Editing a nanobody against a DUF4430 domain-containing protein

The target is a DUF4430 domain-containing protein from Burkholderia ubonensis: MTTVFDLLTADGMSPALNPQWQGSGASLFITAVGGVEANQGGNGYWWVYFVNGQMPDVACAVYTLQPGDSVAWDYKHYSSGLKQAVHPPLV

The starting nanobody, numbered sequentially along its chain: QVQLVESGGGLVQAGGSLTLSCVASGRTSSIKAMGWFRQAPGKEREFVAAIMKIPGPPNYADSVKGRFTISRDDAKNTVYLQMNSLKPEETAVYYCAAQDSYEAIDRPDEYDYWGQGTQVTVSS

Every structure and binding outcome here is predicted, and none is measured.

1. Judge G56V/A104D against the starting design, the first baseline: does predicted binding drop? Yes, it drops. The binder's Gly56 in CDR2 only grazes target Phe29, while its Ala104 in CDR3 rests against target Ser79. The variant cannot be placed with confidence, so its contacts are unknown. Aspartate may bring charge where a methyl group fits better, but either edit could be responsible, and neither is kept.

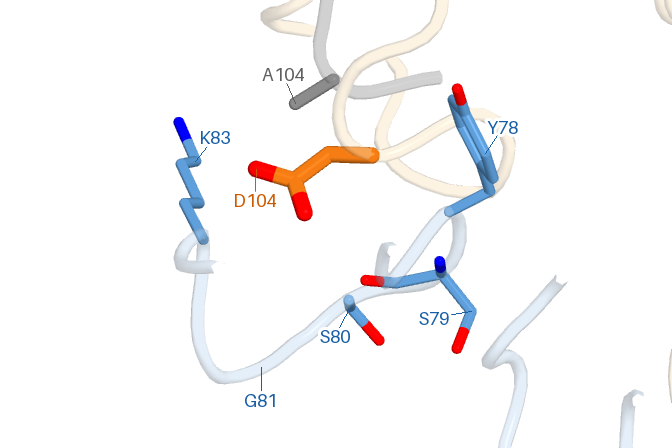
A104D near target Tyr78, Ser79 and Ser80, with the old side chain gray, the new one orange and target residues blue. The close-ups each come from a single predicted structure, whose polar contacts are dashed; a bond that most other predictions lack is treated as absent in the text.

2. Is P57K/Y102G predicted to bind worse than the baseline? Yes, worse. Pro57 in CDR2 lies against target Phe29 and Trp46. Tyr102 in CDR3 packs against target Met55 and Leu82 and shares a backbone hydrogen bond with the latter. No reliable pose emerges, plausibly because both edits remove rings that cover nonpolar surface. The baseline stays.

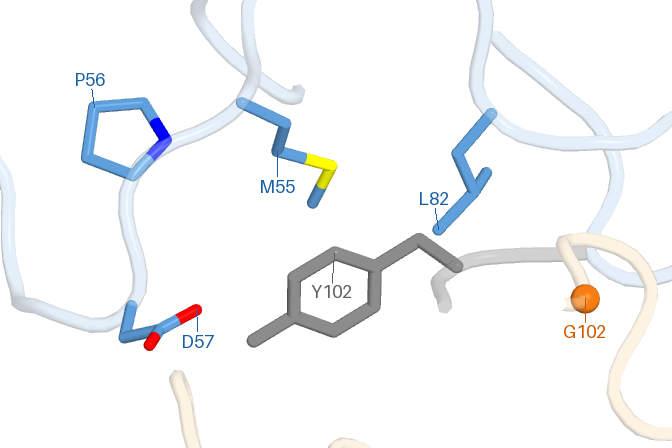
Y102G overlaid on the earlier pose, near target Met55 and Leu82.

3. A colleague expects P55S/Y102F to bind more poorly than the baseline; do the predictions agree? Yes, they do. The binder's Pro55 in CDR2 touches target Ser27 and Ala59, and serine probably loosens this loop. Phenylalanine keeps the ring of binder Tyr102 but lacks its hydroxyl. With the placement uncertain, the two effects cannot be separated, and both edits are dropped.

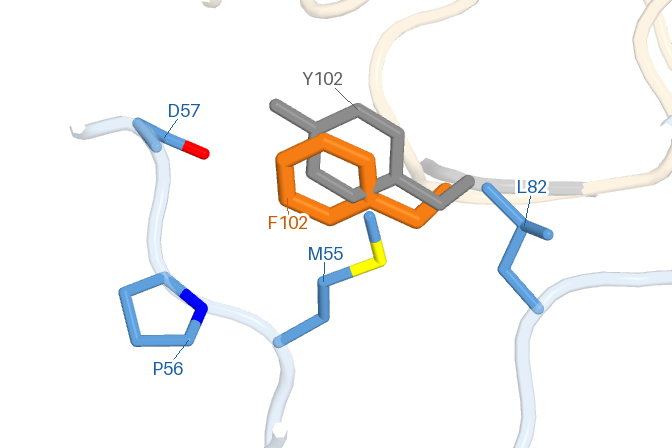
Y102F superimposed on the earlier pose, beside target Met55, Asp57 and Leu82.

4. Consider E103G/I105L, both in CDR3: does modelled binding fall? No, it climbs. Glu103 gives up a salt bridge with target Lys83, and its glycine replacement just brushes target Tyr78, Gly81 and Leu82. Leu105 retains isoleucine's packing and backbone hydrogen bond with target Tyr78, while binder Ile54 gains contact with target Tyr49. Glycine's flexibility may help the loop settle, though neither edit is tested alone. The pair enters the baseline.

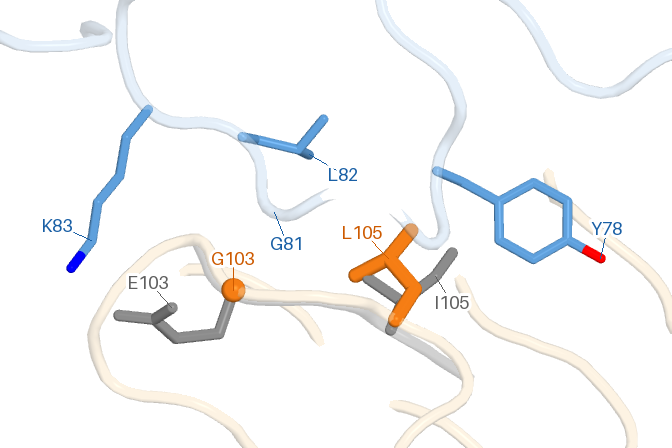
E103G/I105L with target Tyr78, Gly81, Leu82 and Lys83.

5. Is I54L/P57R a weaker predicted binder than the new baseline? Yes, far weaker. Ile54 in CDR2 nestles against target Tyr49, Met55, Asp57 and Val58. Leucine branches differently, while arginine replaces the compact proline beside target Phe29 and Trp46 with a long, charged chain. Either could spoil the fit, and no dependable complex appears. The baseline holds.

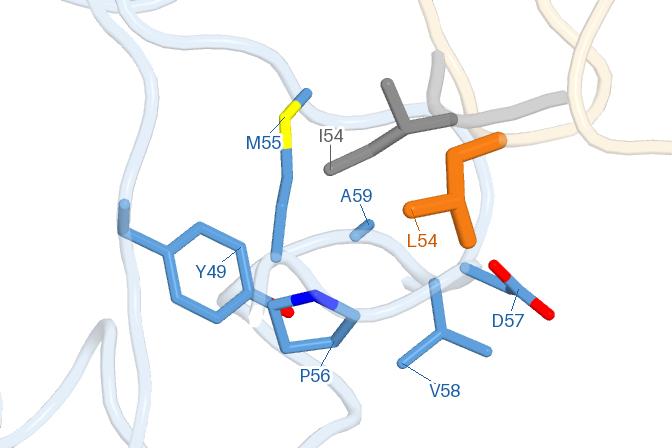
I54L on the earlier pose, among target Tyr49, Met55, Asp57 and Val58.

6. Would a colleague be right to expect poorer binding from M52Y/I54S? Yes, the prediction is much poorer. Met52 in CDR2 barely reaches target Met55 and Leu82, but tyrosine may still be too bulky there. Serine removes most of binder Ile54's nonpolar surface. The variant's position is unresolved, and neither edit survives.

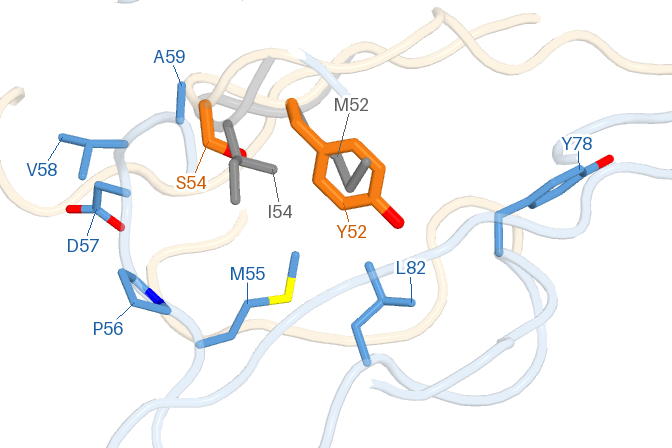
M52Y/I54S laid over the earlier pose, near target Met55, Val58 and Leu82.

7. Judge Y102N/L105Y: does computed binding drop? Yes, it drops. Binder Asn102 still touches target Met55 and Leu82 and restores the backbone hydrogen bond to Leu82 that the current baseline lacks. Binder Tyr105 keeps leucine's packing and backbone bond with target Tyr78 and also reaches Leu82. These contacts do not explain the decline. The baseline is unchanged.

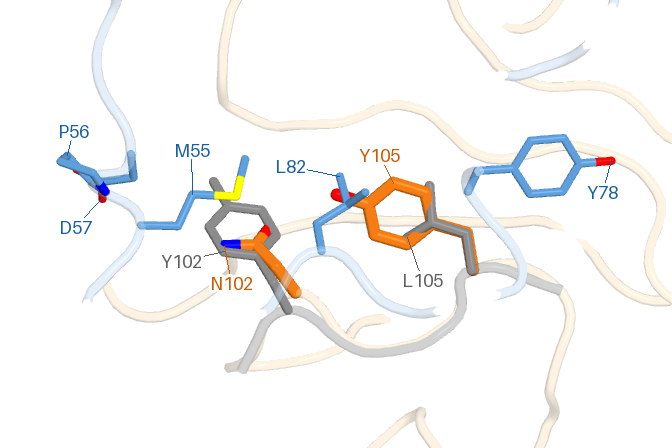
Y102N/L105Y beside target Met55, Tyr78 and Leu82.

8. Is Y102F/A104P predicted to be worse at binding than the baseline? Yes, far worse, and without a trustworthy pose. Binder Tyr102 again loses its hydroxyl, while proline replaces the alanine beside target Ser79. Proline restricts the backbone and has no amide hydrogen, so it may distort CDR3. Both edits are discarded.

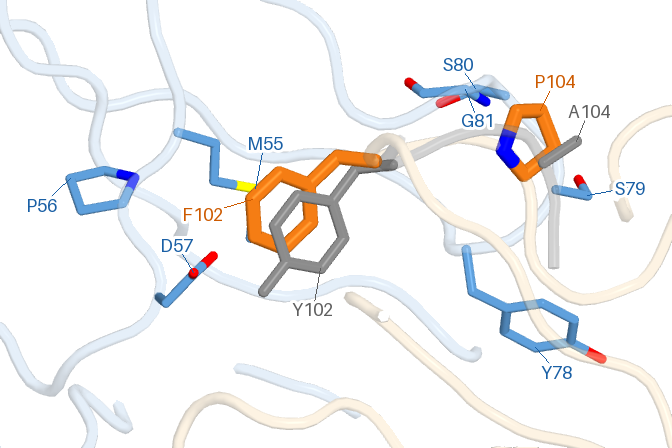
Y102F/A104P overlaid on the earlier pose, near target Met55, Tyr78 and Ser79.

9. My colleague thinks N59D/L105S will bind more poorly than the baseline; is that the prediction? Yes, by a wide margin. Asn59 in CDR2 hydrogen-bonds to target Trp46 and packs against both Trp46 and Tyr78. Aspartate puts a charge beside those rings, and serine strips away the bulk that binder Leu105 sets against Tyr78. Either may explain why no convincing complex forms. The baseline stands.

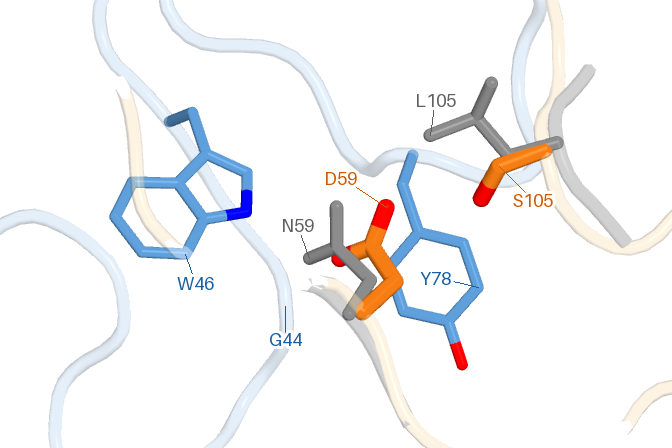
N59D/L105S on the earlier pose, with target Gly44, Trp46 and Tyr78.

10. Take I54M/P57L: does predicted binding decline? Yes, sharply. Both replacements are hydrophobic, yet the variant finds no well-defined placement. This suggests that greasiness is not enough: isoleucine's shape against target Tyr49 and Met55, or proline's rigidity against target Phe29 and Trp46, may matter too. Neither edit is retained.

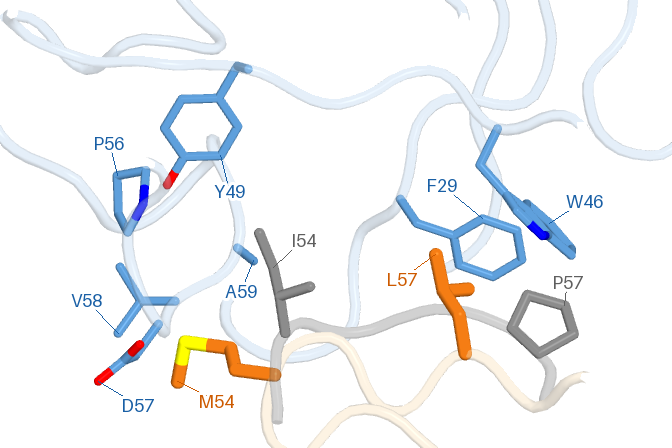
I54M/P57L superimposed on the earlier pose, near target Phe29, Trp46, Tyr49 and Val58.

11. Is K32N/N59M worse than the baseline in modelled binding? Yes, much worse. Lys32 in CDR1 packs against target Asp57 and forms a salt bridge with it, which neutral asparagine cannot replace. Methionine lacks the amide through which binder Asn59 bonds to target Trp46. The pose is too uncertain to show which loss matters, and the baseline remains.

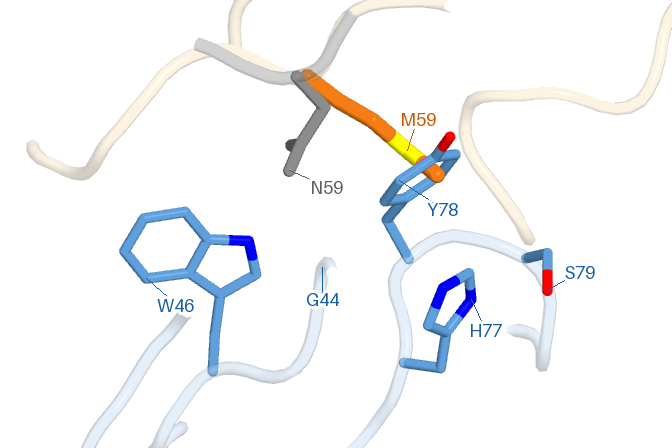
N59M laid over the earlier pose, beside target Trp46 and Tyr78.

12. A colleague expects P57Y/D106Y to weaken binding; is that borne out computationally? Yes, it weakens greatly. Asp106 in CDR3 lies against target Tyr78 and Ser79, and binder Pro57 against target Phe29 and Trp46. Tyrosines could in principle stack with those aromatics, but no credible arrangement emerges, perhaps for lack of room. Both edits are set aside.

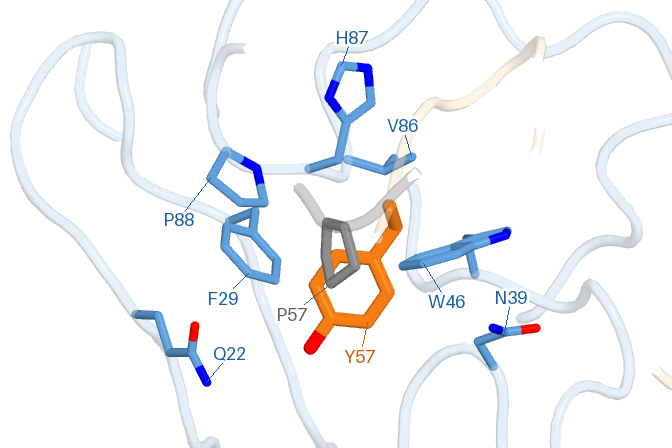
P57Y with target Phe29, Trp46 and His87.

13. Judge P55R/G103L: does predicted binding drop? Yes, steeply. Arginine replaces the binder proline next to target Ser27 and Ala59, and leucine adds bulk where binder Gly103 skims target Tyr78, Gly81 and Leu82. Either change could reshape its loop, although the variant's placement is too doubtful to confirm this. The baseline stays.

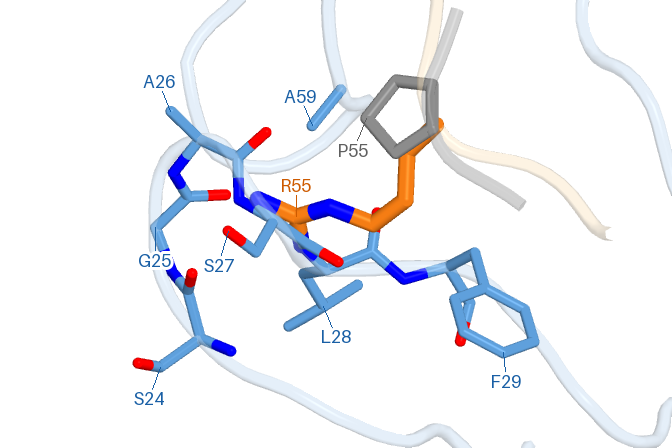
P55R overlaid on the earlier pose, near target Ser27, Phe29 and Ala59.

14. Is G103L/A104T expected to bind worse than the baseline? Yes, worse. Both edits enlarge small CDR3 residues facing the target's loop from Tyr78 to Leu82, where binder Ala104 meets Ser79. Crowding is a reasonable guess, but there is no reliable pose to check it against. Neither edit goes forward.

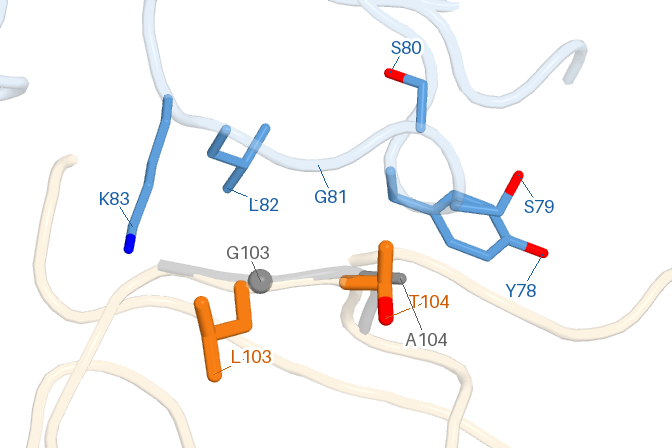
G103L/A104T beside target Tyr78, Ser79, Gly81 and Leu82.

15. Do the predictions back a colleague who thinks Y102W/D106N will bind more poorly? Yes, far more poorly. Tryptophan enlarges the binder ring against target Met55 and Leu82, while asparagine preserves the size of binder Asp106, beside target Tyr78 and Ser79, but removes its charge. Both edits look conservative, yet the complex is left unresolved. The baseline holds.

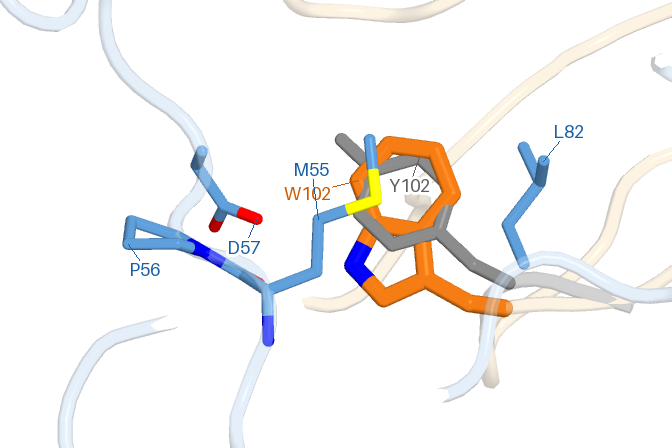
Y102W on the earlier pose, near target Met55, Asp57 and Leu82.

16. Consider G56I/N59I: does computed binding fall? No, it rises. Binder Ile56 packs against target Trp46, whereas glycine only grazed target Phe29. Binder Ile59 loses asparagine's hydrogen bond but still touches target Trp46 and Tyr78. Elsewhere, binder Tyr102 regains its backbone bond with target Leu82, and framework Phe47 loses contact with target Tyr78. Added nonpolar cover on Trp46 may outweigh the losses. This variant becomes the baseline.

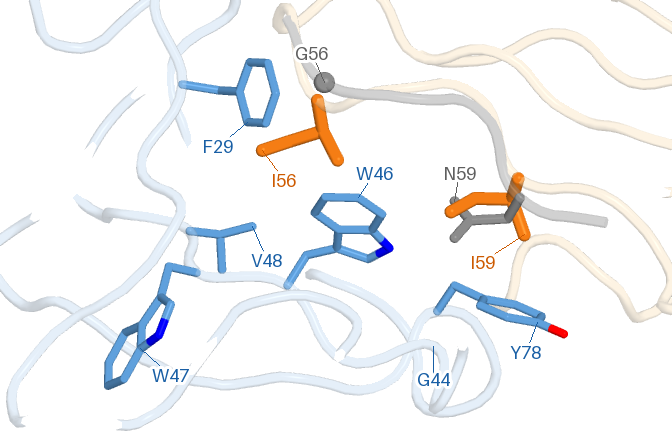
G56I/N59I with target Phe29, Trp46 and Tyr78.

17. Is I59N/S101Y predicted to bind worse than that baseline? No, better. Binder Asn59 recovers its hydrogen bond to target Trp46 while still packing against Trp46 and Tyr78. Binder Phe47 meets Tyr78 again, though binder Ile54 loses touch with target Val58. Neither serine nor tyrosine at CDR3 position 101 contacts the target steadily. The restored bond is a plausible cause, but an indirect effect of Tyr101 remains possible. Both edits are kept.

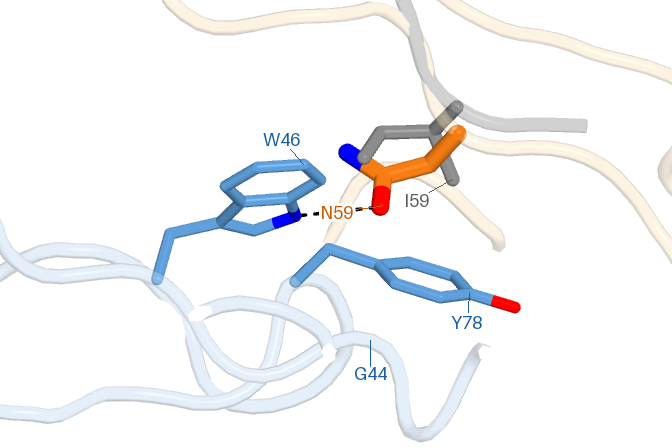
I59N beside target Gly44, Trp46 and Tyr78.

The best design overall comes from round 17 and differs from the start by G56I/S101Y/E103G/I105L. Its predicted binding is far better than the starting design's, with moderate confidence in the interface.

Its sequence: QVQLVESGGGLVQAGGSLTLSCVASGRTSSIKAMGWFRQAPGKEREFVAAIMKIPIPPNYADSVKGRFTISRDDAKNTVYLQMNSLKPEETAVYYCAAQDYYGALDRPDEYDYWGQGTQVTVSS

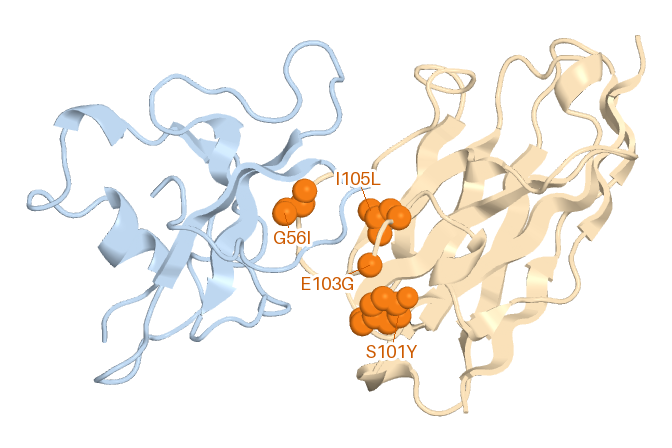
The final complex, with the target pale blue, the binder pale orange and side chains that differ from the start as orange spheres.

What does this target want from a binder? The predictions favor close-fitting cover for its aromatic residues. Binder Ile56 and Pro57 lie on target Trp46, with the proline also covering Phe29, and binder Asn59 adds a hydrogen bond to Trp46. Target Tyr78 is met by binder Phe47, Asn59, Leu105 and Asp106, including a backbone hydrogen bond from position 105.

Target Asp57 is paired with positive charges from binder Lys32 and Lys53, plus a hydrogen bond from binder Tyr102, whose ring packs against target Met55 and Leu82. The favored CDR2 also keeps branched Ile54 and rigid Pro55, while the favored CDR3 has small residues at 103 and 104. The starting salt bridge to target Lys83 appears dispensable.

The predictions argue against replacing binder Ile54, Pro55, Pro57, Tyr102 or Asp106, removing the charge at 32, or enlarging 103 and 104. Because every round combines edits, these preferences are inferences from pairs, and no single substitution is shown to be decisive.